Interface mutations in a minibinder against a cyanobacterial DUF6972 protein

The site on this DUF6972 domain-containing protein from Cyanophyceae posed a mixed chemical problem. Aliphatic and aromatic side chains from a helix and several strands lay among acidic residues, so a binder had to cover nonpolar surface while leaving charged and polar groups with partners or access to water.

Target sequence: MQRLLQREGFVHVFNDEATMLRVAQAIIENGEFTGIIRNNERYGLYFASAIGYRIDINGSQIPLHYGEIKVTGDKYHVIPRTRPSQ

Starting minibinder, 94 residues: SADEFAQFVRILQNNPAALRDFLDLFRGGQAAYEDYEEAAAARRKKKKKKKKKKKKKKEEEGEGGPTLSQLMRMWFKLRKAERKKIIELLRQLQ

Structure prediction before any mutation:
């Protein structure tokens, strides 16, 4: 069954690099631990303004207000999301 | 507590690699939408075609000092006032 493959056609992007840097800093300063998923520790923070957008294959955009840092070992990523990872 | 604060500072002072990792993250790590998109696509490809994945295998232990994961856990155990002090010190290094 291939109906769910369509959801792989979206991307999450920060508004710009400066926003990503500011989001990472804000999470370090004010964020919280939200759990461990797939061996990645997750830390995050909600933002009043959109920090990025989810863009689907139709060009529709959904504003993202949650920033997340995921960490494993010595690696990390900063990701804009709508809500904490599940 | 004051003991946890002093311990965190000593760890950073004594572990240059850990300090660099923390400063890199503090000054803004990089997160490409490509990494997120790739992870989502990899989950779908794995159901149709297998791809190499590192999540099944535990990462190797750090050899000399704490990993970033360990630093982050220690950081979020600090009180907010203690974190502010460290943040101010880090800004003076800029």
């Amino acid at each position: 069954m291939q109906r769910l493959l369509q959801r792989e056609g979206f991307v999450h992007v920060f508004n710009d690099e400066a926003t990503m840097l500011r989001v990472a800093q804000a999470i370090i300063e004010n964020g919280e631990f939200t759990g461990i998923i797939r061996n990645n520790e997750r830390y995050g923070l909600y933002f009043a303004s959109a920090i990025g957008y989810r863009i689907d294959i139709n060009g529709s955009q959904i504003p993202l207000h949650y920033g997340e840092i995921k960490v494993t070992g010595d690696k990390y990523h900063v990701i804009p999301r709508t809500r904490p990872s599940q | 507590s004051a003991d946890e604060f002093a311990q965190f500072v000593r760890i950073l002072q004594n572990n240059p690699a850990a300090l660099r990792d923390f400063l890199d993250l503090f000054r803004g790590g990089q997160a490409a939408y490509e990494d997120y998109e790739e992870a989502a696509a990899a989950r779908r490809k794995k159901k149709k075609k297998k791809k190499k994945k590192k999540k099944k295998k535990k990462e190797e232990e750090g050899e000399g000092g704490p990993t970033l994961s360990q630093l982050m856990r220690m950081w979020f155990k600090l009180r907010k006032a203690e974190r502010k002090k460290i943040i101010e010190l880090l800004r003076q290094l800029q």

All structures and mutation effects described here were inferred from computational predictions, and none was measured. Each design was built from and compared with the reference, the best design up to that point, which was initially the starting minibinder.

1. R91K, in binder helix 5, was predicted to leave the stability of the complex about unchanged. R91 had formed a salt bridge with target E29, whereas the lysine only grazed that residue in a shifted pose. The positive charge was conserved, and the salt bridge itself appeared dispensable. The mutation was not kept.

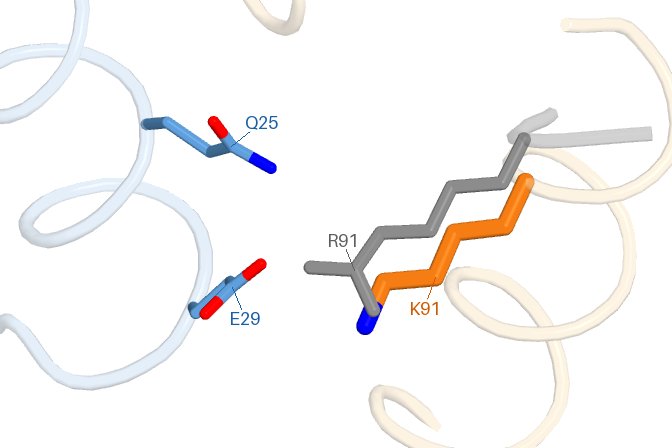
R91K near target Q25 and E29, with the old side chain in gray, the new one in orange and target residues in blue. Dashes in these pictures mark polar contacts in a single prediction; a bond that most other predictions lack is treated as absent in the text.

2. Together, F22K, P66D and L68I were predicted to destabilize the complex severely. No reliable pose emerged, and the reference stood. L68, in binder helix 4, had rested against target V71, D74 and Y76, with backbone hydrogen bonds to G73 and D74. Binder F22 and P66 had lightly touched target I28 and D74, respectively. A charge near an isoleucine, an acid near another acid and a β-branched residue in a helix were all plausible liabilities, but their effects could not be separated.

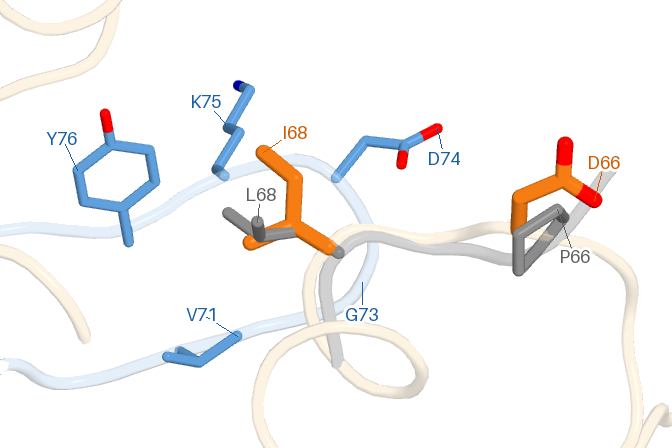
L68I and P66D with target V71, G73, D74, K75 and Y76.

3. The combination of D24E, L68A and M72F was predicted to destabilize the complex and was dropped. Binder loop position 24 lost its hydrogen bond to target Y76, and the short A68 no longer reached target V71 or Y76. In helix 4, F72 kept the methionine's contacts with target I28, Y43 and V71 and added I69 and Y76 as the pose moved. The ring's wider coverage evidently did not make up for the other changes.

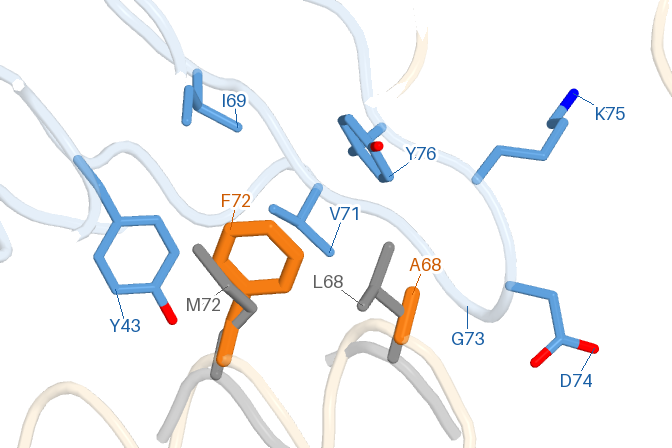
L68A and M72F with target Y43, I69, V71, G73, D74, K75 and Y76.

4. Q30P, in binder helix 3, made little difference to predicted stability, and the reference was retained. The pose changed, and a marginal contact with target M20 gave way to an equally marginal one with target Y76. Proline may have been tolerated because the position lay near the start of the helix, where its missing amide hydrogen matters least.

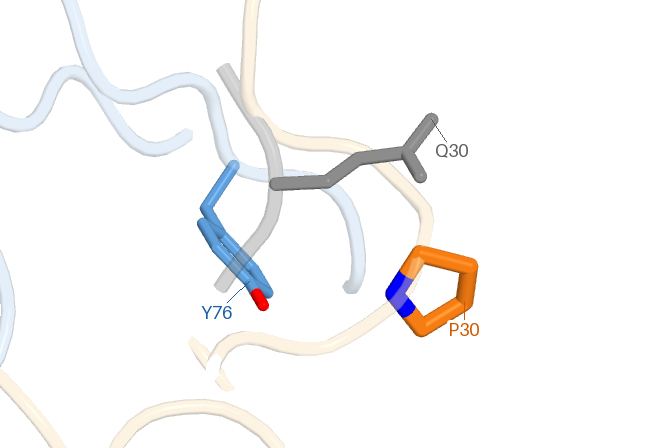
Q30P beside target Y76, with the old binder laid onto the new pose.

5. For G28R, Y36F and L68G, the prediction was a strongly destabilized complex. The binder could not be placed with confidence, and the design was discarded. Binder G28 had lain at the edge of target L21, and binder Y36 against target I79. Glycine at 68 removed a nonpolar side chain from the interface and could have loosened helix 4, although the other mutations may also have contributed.

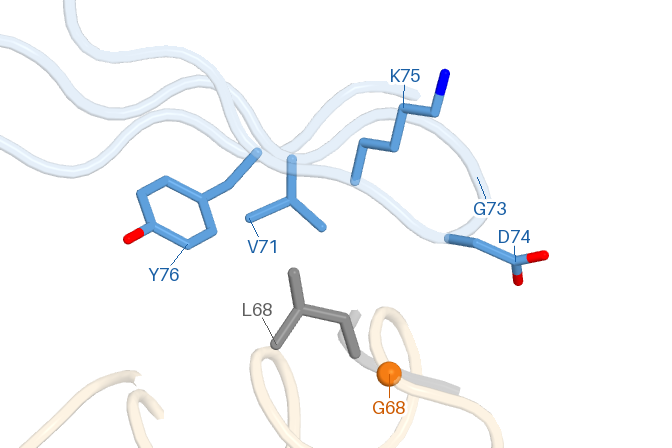
L68G with target V71, G73, D74, K75 and Y76.

6. A31V, in binder helix 3, was predicted to stabilize the complex, and this design became the reference. Alanine had made no consistent contact, and valine only brushed target M20, too little to explain the gain directly. The pose shifted, however, and K80 and R83 in binder helix 5 formed hydrogen bonds to the backbone of target N30 and I28, respectively. Binder D21 also no longer sat near the like charge of target D74. These indirect changes probably outweighed losses such as the contact of binder L68 with target V71.

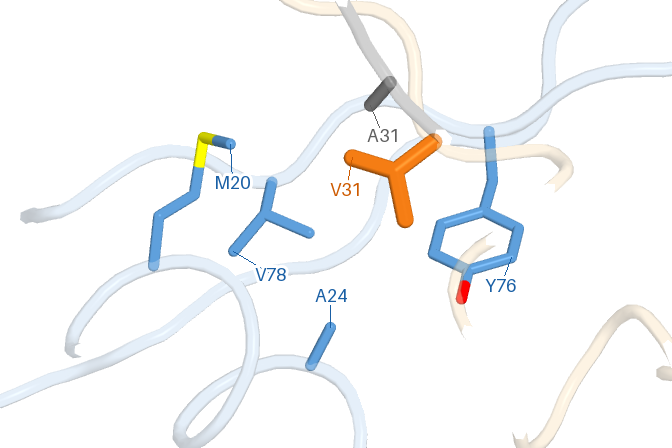
A31V with target M20, A24, Y76 and V78, the old binder superimposed on the new pose.

7. Pairing E38D with L68M was predicted to destabilize the complex, so neither was carried forward. E38 in binder helix 3 had formed a salt bridge with target K70, which the shorter aspartate did not maintain. Binder L68 had contacted target D74 and K75, whereas M68 lay against V71, D74 and Y76 in an altered pose. Binder R83 also lost its hydrogen bond to the target I28 backbone. The lost polar contacts may have cost more than the new packing returned.

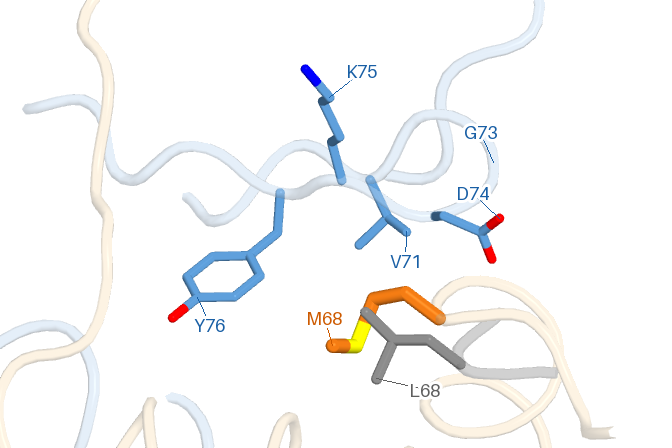
L68M with target V71, G73, D74, K75 and Y76.

8. The binder loop mutation L25S was predicted neither to stabilize nor to destabilize the complex appreciably, and was not adopted. Serine gave up the leucine's packing against target I28 and Y76, but kept the backbone hydrogen bond to Y76 and added one from its hydroxyl. As the pose adjusted, binder F26 settled against target I69 and Y76, possibly compensating for the missing leucine.

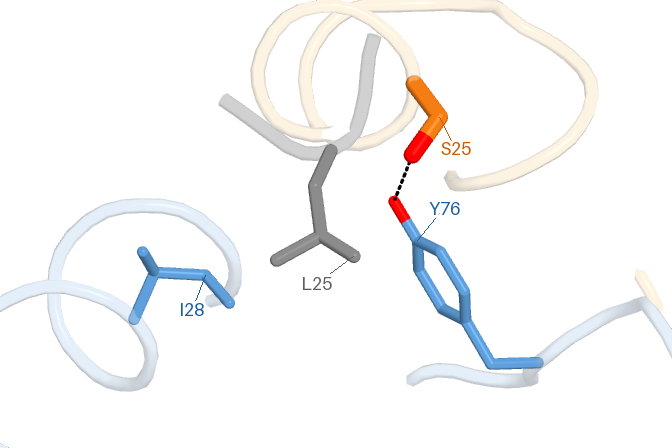
L25S beside target I28 and Y76.

9. Introduced together, L25P, Y36F and E38R were predicted to stabilize the complex, and all three entered the reference. In the new pose, binder P25 lay on target A24, where leucine had contacted I28 and Y76. Binder F26 moved from target I28 to L21, while binder Q30 and L68 gained contacts with target K75 and V71, respectively. Neither F36 nor R38 of the binder held a steady contact, so the salt bridge to target K70 was gone. Proline's restricted backbone may have set the loop against the target helix, but its share of the gain was not isolated.

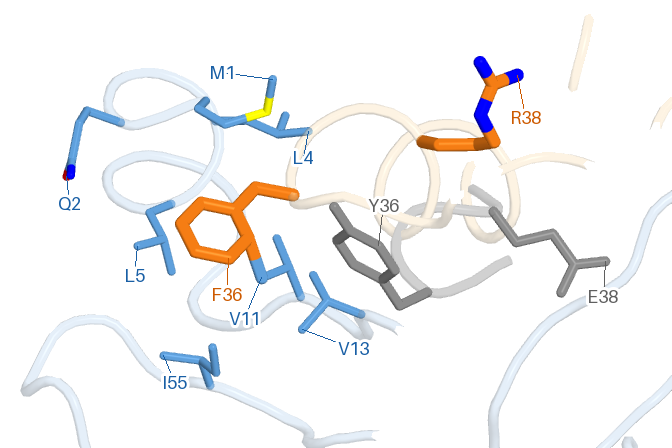
Y36F and E38R with target M1, Q2, L4, L5, V11, V13 and I55, the old binder laid onto the new pose.

10. P25A with S69N was predicted to destabilize the complex greatly, leaving the reference in place. Binder position 25 moved from target A24 to Y76, and the contacts of binder F26 with target L21 and binder Q30 with target K75 disappeared. In helix 4, N69 lay against target V71 and lacked the serine's hydrogen bond to target E41. Either a more flexible loop or the loss of that bond could have been responsible.

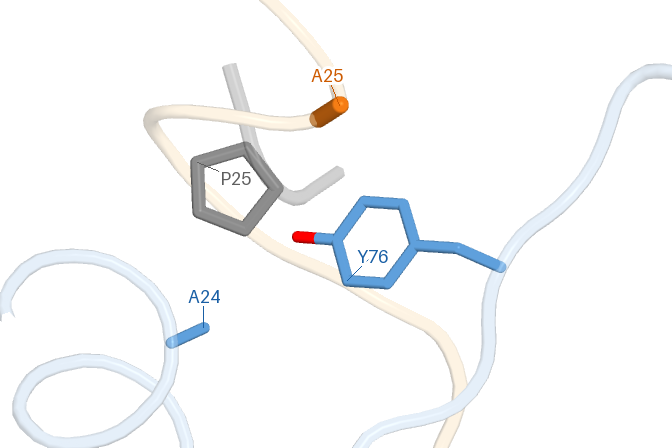
P25A with target A24 and Y76.

11. Two charge reversals in binder helix 3, D35R and E37R, were predicted to stabilize the complex and were carried forward. Neither arginine touched the target consistently, and the contact of binder E37 with target L4 was lost, while binder P25 gained one with target I28. Direct contacts therefore explained little. A more positive binder may have better complemented the acidic site at long range.

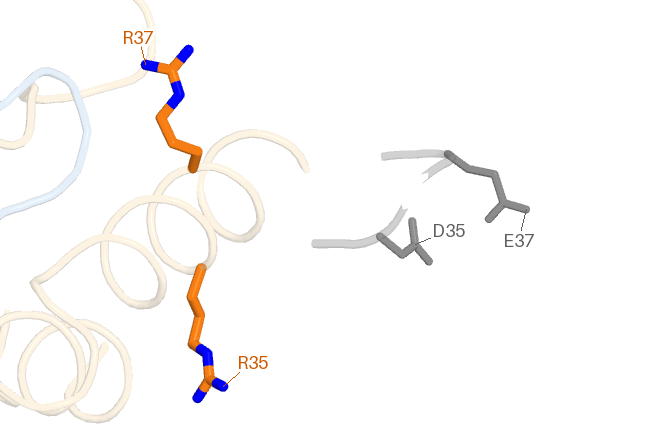
D35R and E37R, with the old binder laid onto the new pose and no target residue close enough to be drawn.

12. With P25L and E63P, both in binder loops, a large destabilization was predicted, and the design was set aside. P25 had covered A24, Q25 and I28 on the target helix, whereas leucine contacted I28 and Y76. The pose shifted, and binder F22 lost its backbone hydrogen bond to target Y76. Position 63 had no steady contact in either form. The result again suggested a role for P25, though proline at 63 could have imposed its own backbone penalty.

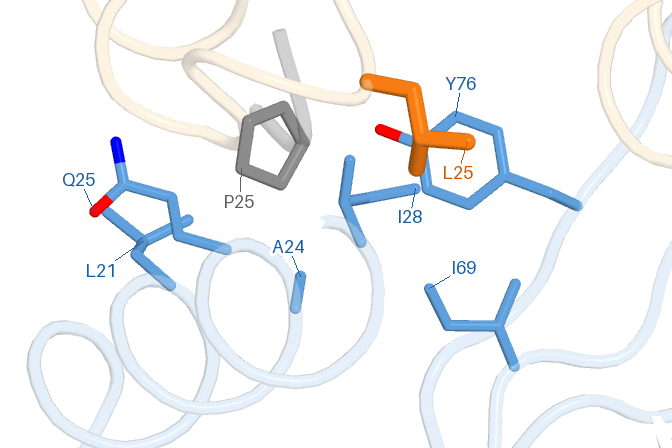
P25L with target L21, A24, Q25, I28, I69 and Y76.

13. The design carrying D21R, V31N and F36Y was predicted to destabilize the complex and was not kept. R21 in binder helix 2 gained a salt bridge with target D74, binder Y36 reached target V13, and position 31 remained without a steady partner. In the rearranged pose, however, binder P25 left target A24 and Q25, and binder D24 replaced F22 in hydrogen bonding to target Y76. The new contacts may have come at the expense of a better loop placement.

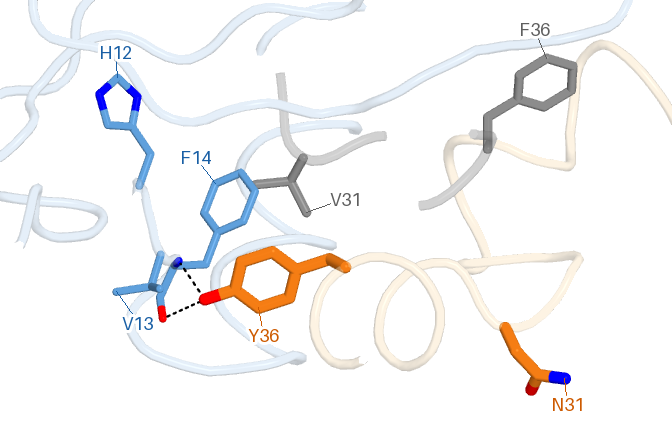
V31N and F36Y with target H12, V13 and F14, the old binder superimposed on the new pose.

14. I87V, in binder helix 5, was predicted to destabilize the complex sharply, and isoleucine was retained. I87 had rested against target E29, which valine, shorter by a methylene group, scarcely reached. Binder R83 also lost its hydrogen bond to the E29 backbone, and binder P25 its contact with target I28. Packing against the aliphatic part of the glutamate may thus have supported other parts of the interface.

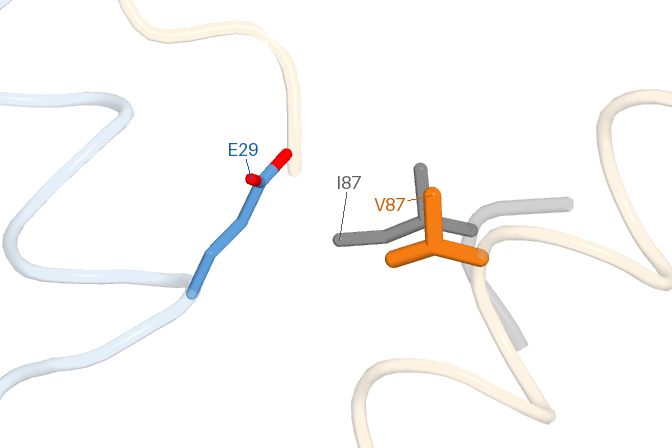
I87V beside target E29.

15. V31N combined with F76H gave a large predicted destabilization, and the reference was unchanged. F76 in binder helix 4 had lain against target I27, I28, G31 and Y43. The smaller, more polar histidine kept the Y43 contact and hydrogen bonded to the I27 backbone, but lost the remaining packing. This loss was the likelier cause, since position 31 made no steady contact, although V31N was never tested alone.

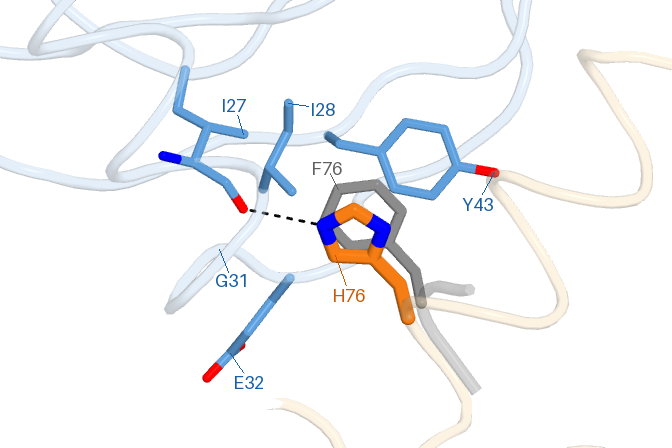
F76H with target I27, I28, G31, E32 and Y43.

16. After F26L, in the binder loop, predicted stability was about the same, and the reference stood. Phenylalanine had only skimmed target E17 and L21, while leucine sat more closely against L21. Either nonpolar side chain appeared adequate at this position.

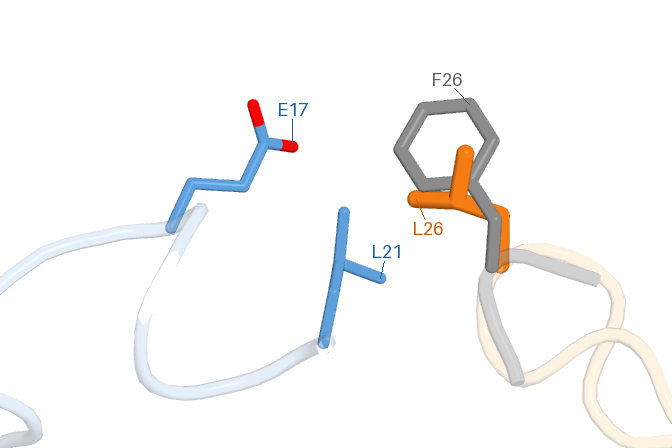
F26L with target E17 and L21.

The best design overall was design 11, which carried L25P, A31V, D35R, Y36F, E37R and E38R. Its interface was modelled with confidence, and its complex was predicted to be far more stable than the starting one.

Final sequence: SADEFAQFVRILQNNPAALRDFLDPFRGGQVAYERFRRAAAARRKKKKKKKKKKKKKKEEEGEGGPTLSQLMRMWFKLRKAERKKIIELLRQLQ

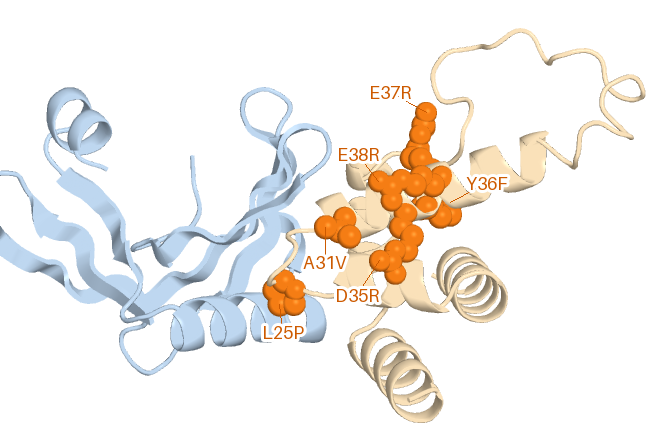
The whole final complex, with the target in pale blue, the binder in pale orange and side chains that differ from the start as orange spheres.

The predictions favored a binder that covered the target's nonpolar surface with large hydrophobic side chains from helix 4: L68 and M72 against target V71 and Y76, and the aromatic W75 and F76 around target I28. Polar residues bordered this core, with binder S69 hydrogen bonding to target E41, binder K80 pairing with target E32 and binder R83 engaging the backbone at the end of the target helix. Isoleucine at binder 87, against target E29, had the clearest support from a single mutation. The favored designs also had proline at 25 against the target helix, valine at 31 and arginines in place of acids in helix 3, the last two features apparently acting indirectly. Binder positions 26, 30 and 91 tolerated the substitutions tried. The predictions argued against shortening I87 and, on the evidence of combined mutations only, against replacing P25, L68 or F76. They also cautioned against adding a salt bridge or hydrogen bond where existing packing would be lost.